The starting design was a helical minibinder of 68 residues, modelled against a pentapeptide repeat-containing protein from Lentisphaerota. All structures were computed, and every effect on binding was a prediction from the modelled interface, with nothing measured.

Target sequence: MKTLTLIILLSFFAMQIYAYKEADLLRLLDTGSCPLGDLSGVDLSFRNLDGANLGMAHLEGANLTGASLRAVNLSMAYLEGANLSRSDLRDSNLRKVNFSDADLFLANLEGSNVEGAVFYNARNVNFNGTRGAVFWEIDYPEKE

Starting design: MKEKVLKAAKELLTPEQYEFFKKRLFMIKEGDIEEFLDLYKIFILEIAPEEEKESISESLDKIKEVLN

Modelled complex:
């Protein structure tokens, strides 16, 4: 009830200017759903976000270190420069995510769908167990 | 095709709705625009103010028609 009341009050502000960043973070933490949300630069490290809907969300530069992101929907989300080190992304929808410049050190992508995702300058990506990685058909290191 | 979508969006959405839409379309490849419009509609109707939902839905349907 009290959390819902706060969300209702923040929603009145959002009706006039399309969501404040704090409102989006609170919506995600309260409901597990924040599609299209502005979560750029937020600290979500070590959070349990399993099953969350973050489709088309803006997570540029977000800290997702060690986060549990199993079975999340991140389709078409923006994760440029995000820190996803040690995160668990198993069984997630990562279709057409922009991972440019993201850090994926020890991230677990097994069972995830990465079809159409962009990994330009992404670091430490382990594609084992993923689906849809067109990137693997291209020999990036040996293009001469 | 992106230019046609943006032109239609500017005509059919409020200025605030248009800027929100444009920011999300910015990095979408031409081949992904139809999937973008489908997903955007689903997601925006989840979060938009209730009084805007019908008009946003109608506008997005018309915007998608420029792809035909």
């Amino acid at each position: 009830m009290k959390t819902l009341t706060l969300i209702i009050l923040l929603s009145f502000f959002a009706m006039q200017i399309y969501a404040y960043k704090e409102a989006d973070l609170l919506r995600l933490l309260d409901t597990g759903s924040c599609p299209l949300g502005d979560l750029s630069g937020v600290d979500l490290s070590f959070r349990n976000l399993d099953g969350a809907n973050l489709g088309m969300a803006h997570l540029e530069g977000a800290n997702l270190t060690g986060a549990s992101l199993r079975a999340v929907n991140l389709s078409m989300a923006y994760l440029e420069g995000a820190n996803l080190s040690r995160s668990d992304l198993r069984d997630s929808n990562l279709r057409k995510v922009n991972f440019s410049d993201a850090d994926l050190f020890l991230a677990n992508l097994e069972g995830s769908n990465v079809e159409g995702a962009v990994f330009y300058n992404a670091r430490n990506v382990n594609f084992n167990g993923t689906r849809g990685a067109v990137f693997w058909e291209i020999d990036y290191p040996e293009k001469e | 095709m992106k230019e046609k979508v943006l032109k239609a969006a500017k005509e059919l959405l409020t200025p605030e709705q248009y800027e929100f839409f444009k920011k999300r379309l910015f990095m979408i490849k031409e081949g992904d625009i139809e999937e973008f419009l489908d997903l955007y509609k689903i997601f925006i109707l989840e979060i938009a103010p209730e009084e805007e939902k019908e008009s946003i839905s109608e506008s997005l349907d018309k915007i998608k028609e420029v792809l035909n």

The binder's third helix laid Phe36, Leu39, Tyr40, Phe43, Ile44 and Ile47 across a hydrophobic patch formed by the target's Pro35, Leu36, Gly55, Met56 and Met76. Asp32 and Glu35 of that helix paired with the target's basic Arg95 and Lys96 region, while the second and fourth helices reached the target's Tyr18.

The first variant, Phe20His, was predicted to make no real difference and was set aside. In the second helix, phenylalanine had touched the target's Tyr18 and Leu36, whereas histidine kept only Leu36. The contact with Tyr18 therefore seemed dispensable.

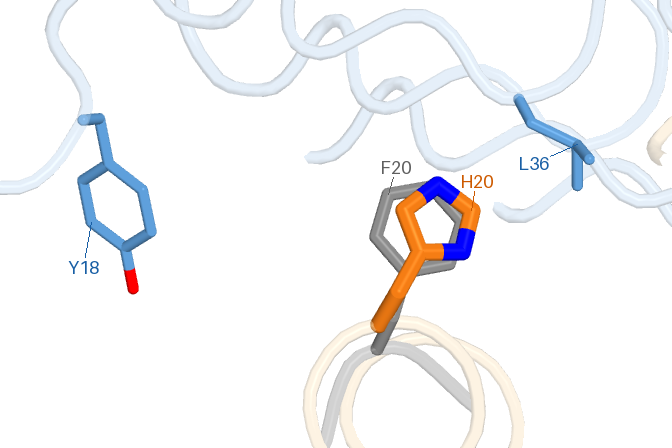
Phe20His beside the target's Tyr18 and Leu36, with the old side chain gray, the new one orange and target residues blue. In every panel, a dashed line is a polar contact in that particular model; the text counts only contacts that most of the models share.

Modelling Glu16His, Glu51Asp and Glu52Tyr together suggested poorer binding. The binder's Glu16 and Glu52 had both touched the target's Tyr18, Glu52 through a hydrogen bond, while Glu51 had no lasting contact. The variant could not be placed reliably, so no single change could be blamed.

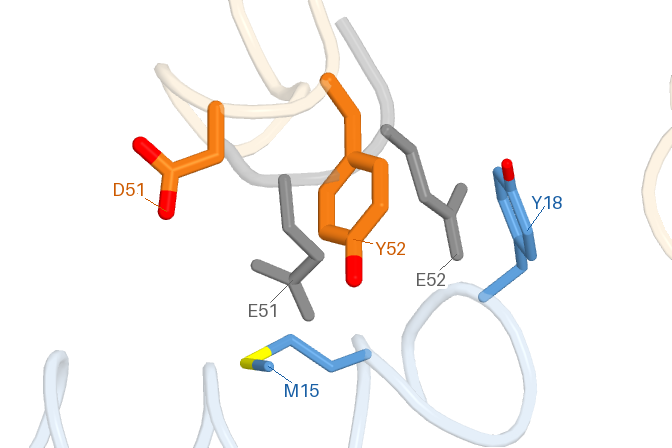
Glu52Tyr and Glu51Asp near the target's Met15 and Tyr18, with the variant laid onto the earlier pose.

For Leu39Ile, the computed verdict was a loss. Leucine had rested on the target's Met56 and Met76 from the middle of the third helix, and with isoleucine the binder's position became uncertain. Branching closer to the backbone may have spoiled the fit despite equal hydrophobicity.

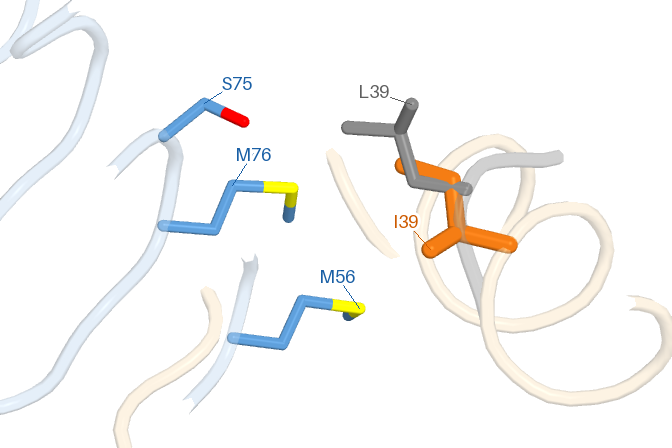
Leu39Ile with the target's Met56, Ser75 and Met76.

Arg24Glu was predicted to bind better and became the best design so far. Arginine, in the second helix, had lain against the target's Leu36 and His58 and hydrogen-bonded to the Leu36 backbone. Glutamate still touched both but bonded to His58 instead, plausibly a good partner for a carboxylate. The binder's Glu46 also gained a hydrogen bond to the target's Asn53.

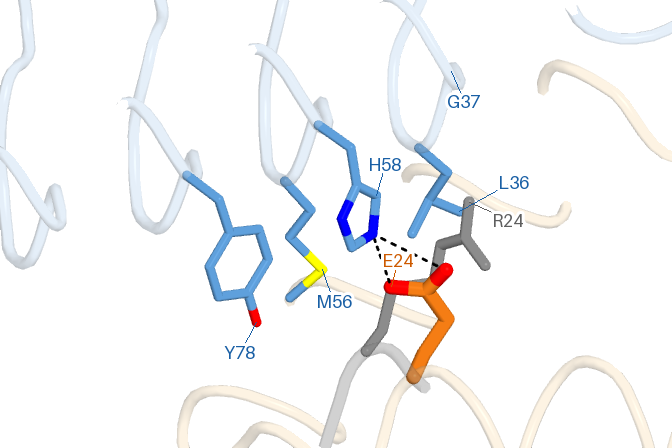
Arg24Glu among the target's Leu36, Met56, His58 and Tyr78.

Modelling Phe20His, Ile47Arg and Asp61Glu together suggested far better binding, and all three were carried forward. Ile47, at the end of the third helix, had touched the target's Pro35 and Leu36. Arginine instead formed a salt bridge with the target's Asp24 and lay along its Arg27, despite their like charges. The binder's His20 and Glu61 made no lasting contact.

The binder also shifted, its Glu35 giving up the target's Lys96 and bonding to Ser75, and its Leu39 moving from the target's Met76 toward Pro35. The new salt bridge was a plausible source of the gain, although this variant did not isolate it.

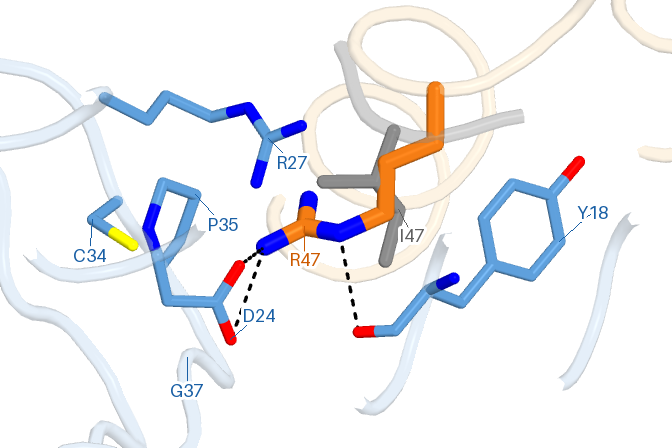
Ile47Arg near the target's Asp24, Arg27 and Pro35, with the old binder laid onto the new pose.

For Glu52Gln, the computed verdict was neutral, and glutamate stayed. This fourth-helix position no longer held onto the target with either side chain, which probably explains why its charge mattered little.

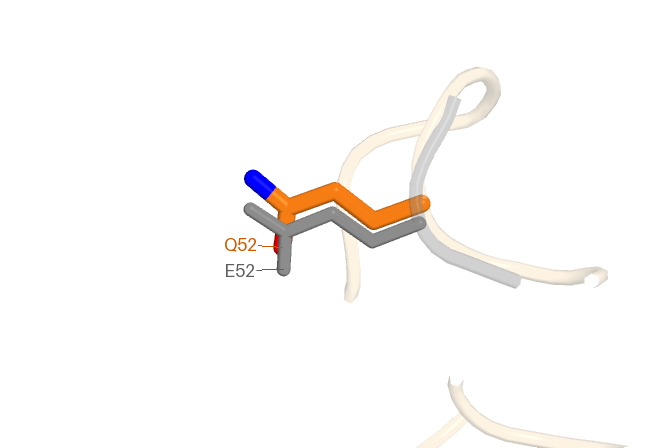
Glu52Gln, with no target residue close enough to be drawn.

Arg47Lys was predicted to bind worse. Lysine kept the salt bridge to the target's Asp24 and added a hydrogen bond to its Tyr20, but no longer lay along its Arg27, though the charges stayed close. Positive charge alone seemed insufficient, perhaps because arginine's flat guanidinium group can rest against another arginine as an amine cannot.

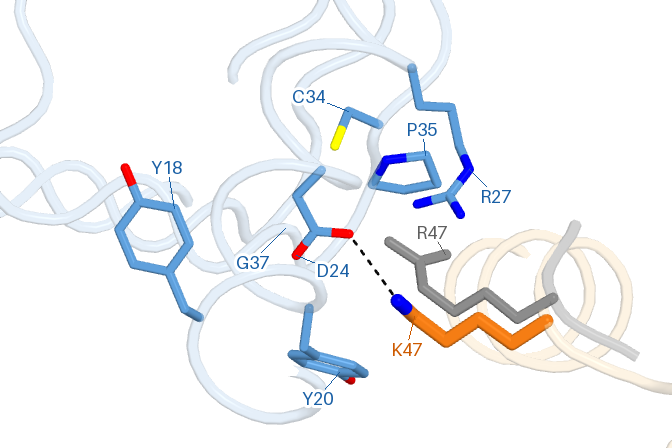
Arg47Lys with the target's Tyr20, Asp24 and Arg27.

Modelling Arg47Asp suggested far poorer binding. Aspartate paired with the target's Arg27 in place of Asp24, and the binder shifted, its Glu35 leaving the target's Ser75 and returning to Lys96. A salt bridge to the other partner apparently could not hold the favored pose.

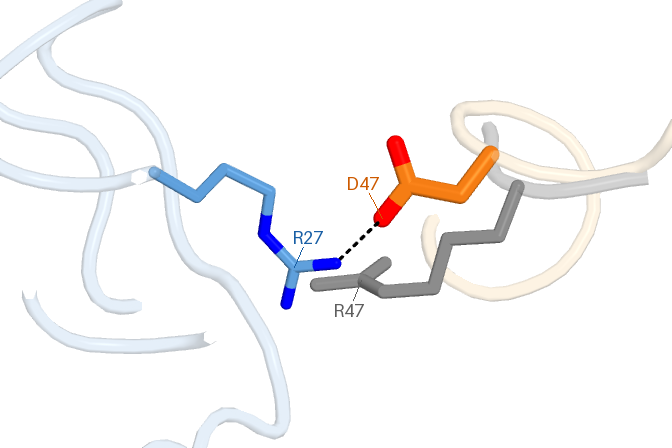
Arg47Asp and the target's Arg27, with the old binder laid onto the new pose.

For Glu24Met, the computed verdict was a large loss. Methionine still touched the target's Leu36 but lost glutamate's contact and hydrogen bond with His58, and the binder's Met27 left His58 too. This supported the idea that the polar bond was what made glutamate useful.

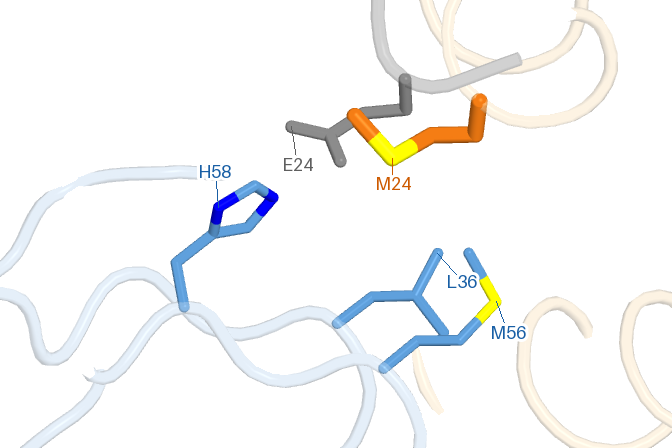
Glu24Met beside the target's Leu36, Met56 and His58.

Arg47Val was predicted to bind far worse. Short and uncharged, valine touched only the target's Pro35, abandoning Asp24 and Arg27. The binder shifted much as it had with aspartate, suggesting that Arg47 helped position the whole helix.

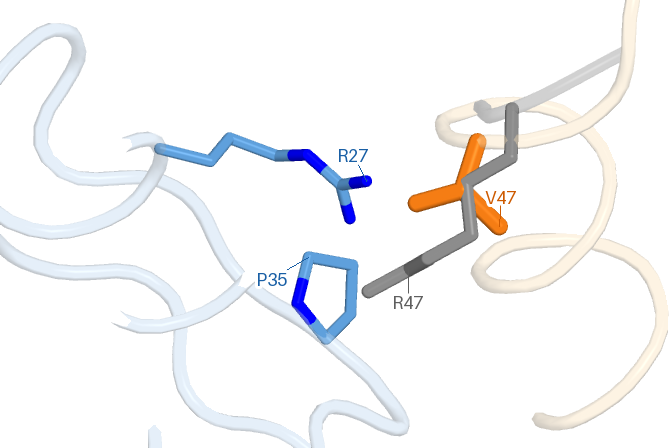
Arg47Val near the target's Arg27 and Pro35, with the old binder laid onto the new pose.

Modelling Asp32Thr, Glu35His and Ala48Val together suggested far poorer binding. Thr32 and His35 kept the close contacts of the acids they replaced, including the hydrogen bond to the target's Ser75, but lost the salt bridges to its Lys96 and Arg95, respectively. The binder's loop position 48 had no lasting contact either way. Removing negative charge opposite a basic patch was the likeliest cause, though the changes were not separated.

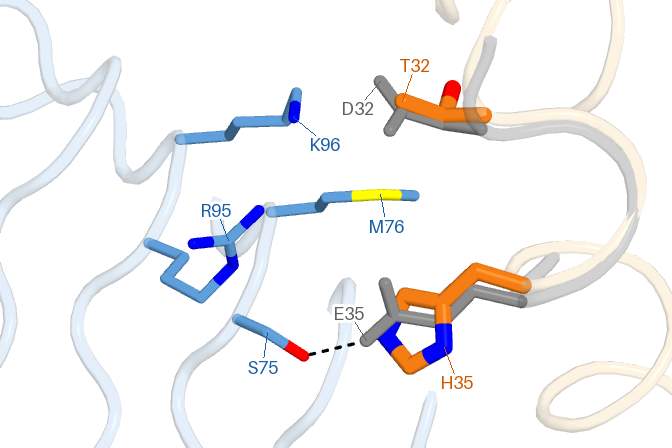
Glu35His and Asp32Thr facing the target's Ser75, Met76, Arg95 and Lys96.

For Arg47Trp, the computed verdict was a large loss. Tryptophan covered the target's Asp24, Arg27 and Cys34 and hydrogen-bonded to the backbone of its Pro35, yet the salt bridge vanished and the pose shifted. Broad contact did not appear to replace a well-placed charge.

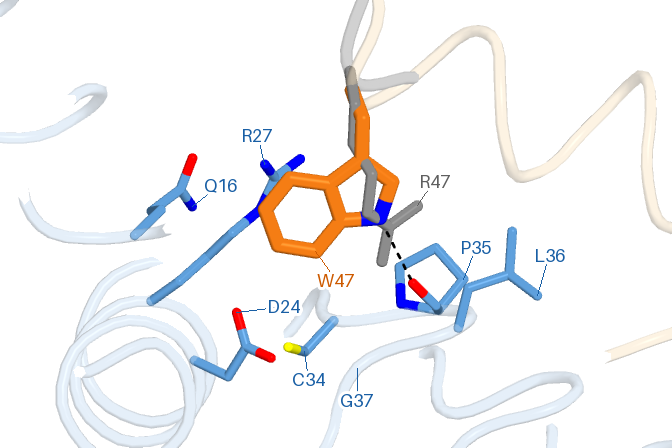
Arg47Trp against the target's Asp24, Arg27, Cys34 and Pro35, with the old binder laid onto the new pose.

Met27Tyr was predicted to bind better and became the best design so far. Methionine, in the loop before the third helix, had touched the target's His58 and Tyr78, whereas tyrosine made no lasting contact. The binder's Asp32 gained a salt bridge to the target's Arg95, while its Glu24 sat less closely against His58. Any benefit seemed indirect, since tyrosine's own contacts did not explain it.

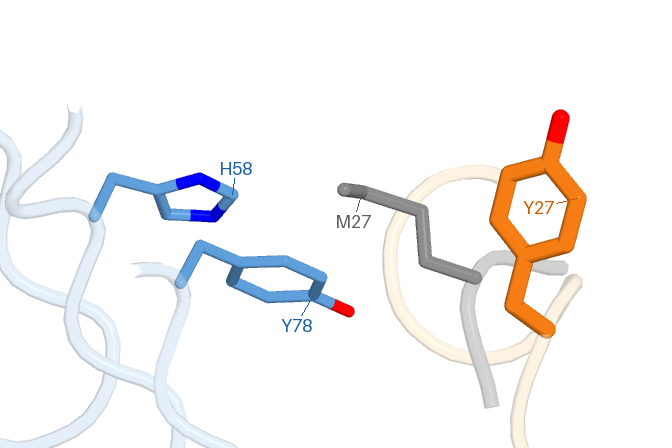
Met27Tyr near the target's His58 and Tyr78.

Modelling Leu39Ile, Glu46Ser and Arg47Lys together suggested far poorer binding, and no reliable placement emerged. In the third helix, Leu39 had covered the target's Pro35, Gly55 and Met56, Glu46 had bonded to its Ser33, and Arg47 had paired with its Asp24. The changes at 39 and 47 had each been unfavorable alone, so the role of serine remained unknown.

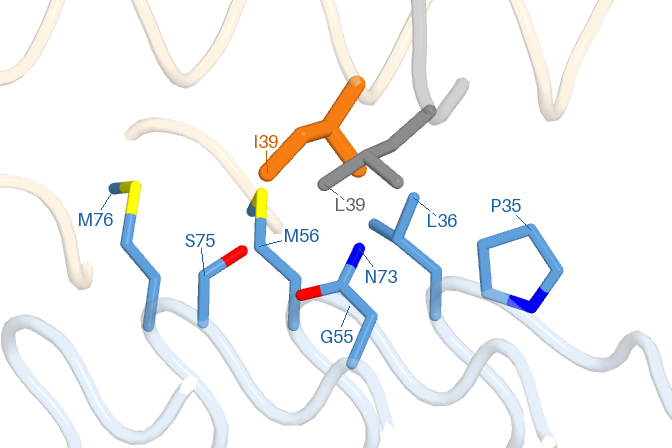
Leu39Ile among the target's Pro35, Gly55 and Met56.

For Leu39Glu, the computed verdict was a loss. Glutamate kept leucine's contacts with the target's Pro35 and Met56, lost Gly55, and hydrogen-bonded to Asn53 and Asn73. Those bonds probably did not repay the cost of putting a charge on a hydrophobic patch.

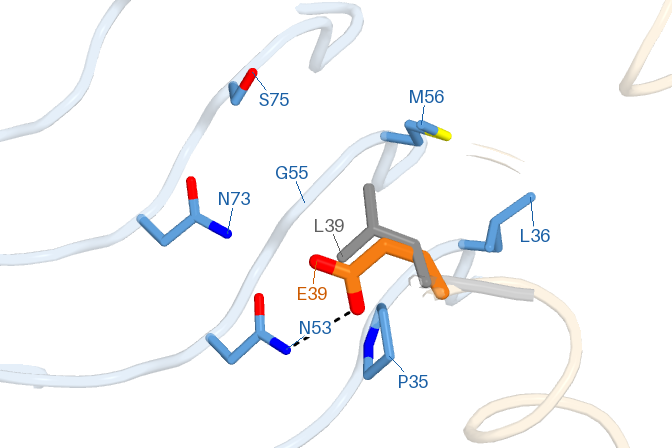
Leu39Glu with the target's Pro35, Asn53, Met56 and Asn73.

The combination of Phe36Ala, Ile42Phe and Glu46Met, all in the third helix, was predicted to bind far worse. Ala36 still touched the target's Met56, though with a much smaller side chain, and Phe42 added the target's Ser33 to the existing Pro35 contact. Met46 stayed against the target's Arg27 but lost the hydrogen bond to Ser33. Either that loss or the thinner cover over Met56 could have contributed.

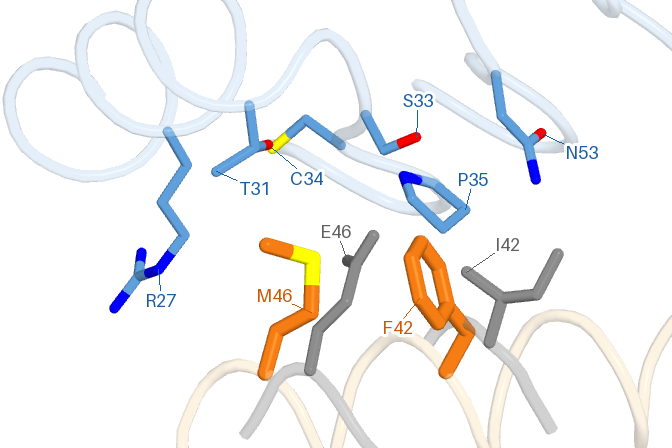
Glu46Met and Ile42Phe near the target's Arg27, Ser33 and Pro35.

Modelling Glu35Asn, Phe43Leu and Glu46Asp together suggested far poorer binding. Glu35 had engaged the target's Ser75, Met76 and Arg95, Phe43 its Leu36, and Glu46 its Arg27 and Ser33. Every replacement was smaller and may have fallen short of its partners, but the binder's position was too uncertain to tell.

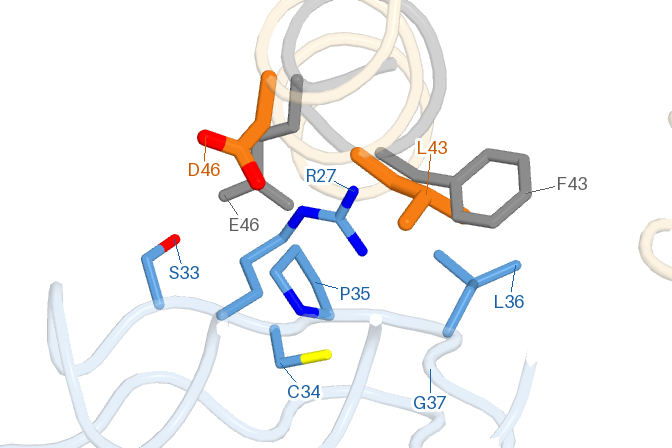
Glu46Asp and Phe43Leu near the target's Arg27, Ser33 and Leu36, with the variant laid onto the earlier pose.

For Asp32Glu, the computed verdict was a loss. Glutamate retained the contact with the target's Met76 and the salt bridge to Lys96, but lost the one to Arg95. The shorter aspartate seemed better placed to share its charge between the two.

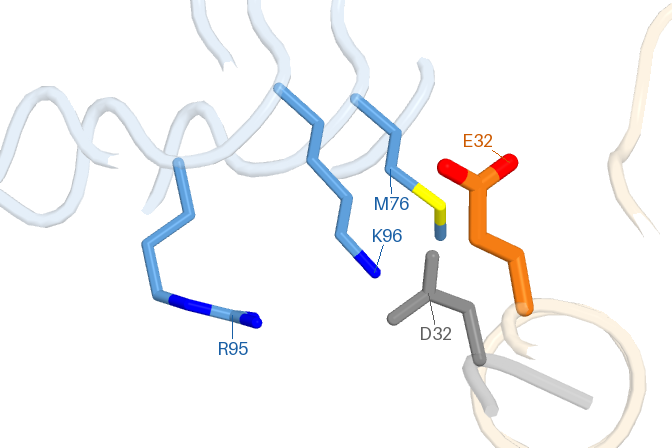
Asp32Glu facing the target's Met76, Arg95 and Lys96.

The combination of Phe26Asn, Arg47Ile and Asn68Glu was predicted to bind far worse. The binder's positions 26 and 68 had no lasting contact before or after, while isoleucine exchanged the target's Asp24 and Arg27 for Leu36. The pose shifted, breaking the links from the binder's Asp32 to the target's Arg95 and from its Glu35 to the target's Ser75. The resemblance to Arg47Val implicated position 47, without excluding the other changes.

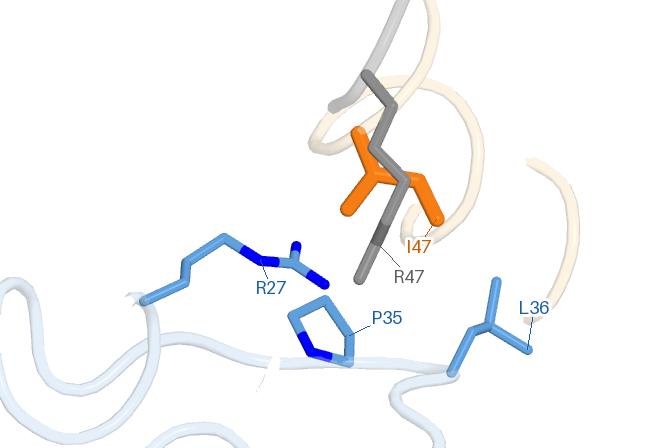
Arg47Ile near the target's Arg27, Pro35 and Leu36, with the old binder laid onto the new pose.

The best design overall carried Phe20His, Arg24Glu, Met27Tyr, Ile47Arg and Asp61Glu. It had a confidently modelled interface and was predicted to bind far better than the start.

Final design: MKEKVLKAAKELLTPEQYEHFKKELFYIKEGDIEEFLDLYKIFILERAPEEEKESISESLEKIKEVLN

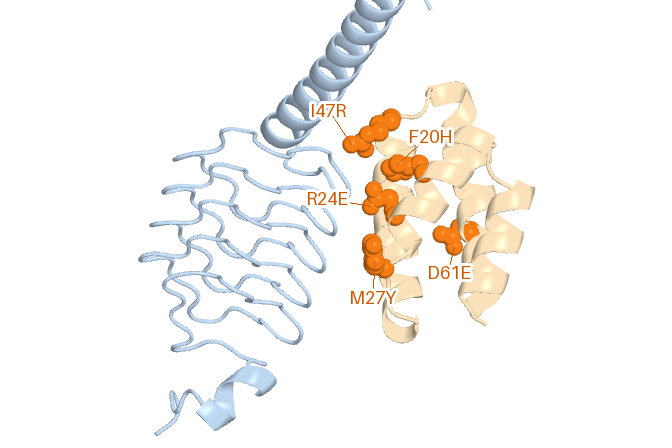
The final complex, with the target pale blue, the binder pale orange and side chains that differ from the start as orange spheres.

For this target, the predictions favored a helix with a hydrophobic middle and charged ends. The binder's Phe36, Leu39, Tyr40, Ile42 and Phe43, helped by Ile28 in the preceding loop, covered the target's Pro35, Leu36 and Met56, with leucine preferred to isoleucine or glutamate at 39. At one end, the binder's Asp32 and Glu35 met the target's Arg95 and Lys96. At the other, its Arg47 paired with the target's Asp24 and its Glu46 bonded to the target's Ser33, although positions 35 and 46 were changed only in combinations. Beside the helix, the binder favored glutamate at 24, bonding to the target's His58, and tyrosine at 27, for less clear reasons. The predictions argued against neutralizing the acidic positions, lengthening Asp32, or replacing Arg47 with an acidic, hydrophobic or aromatic side chain, or even with lysine.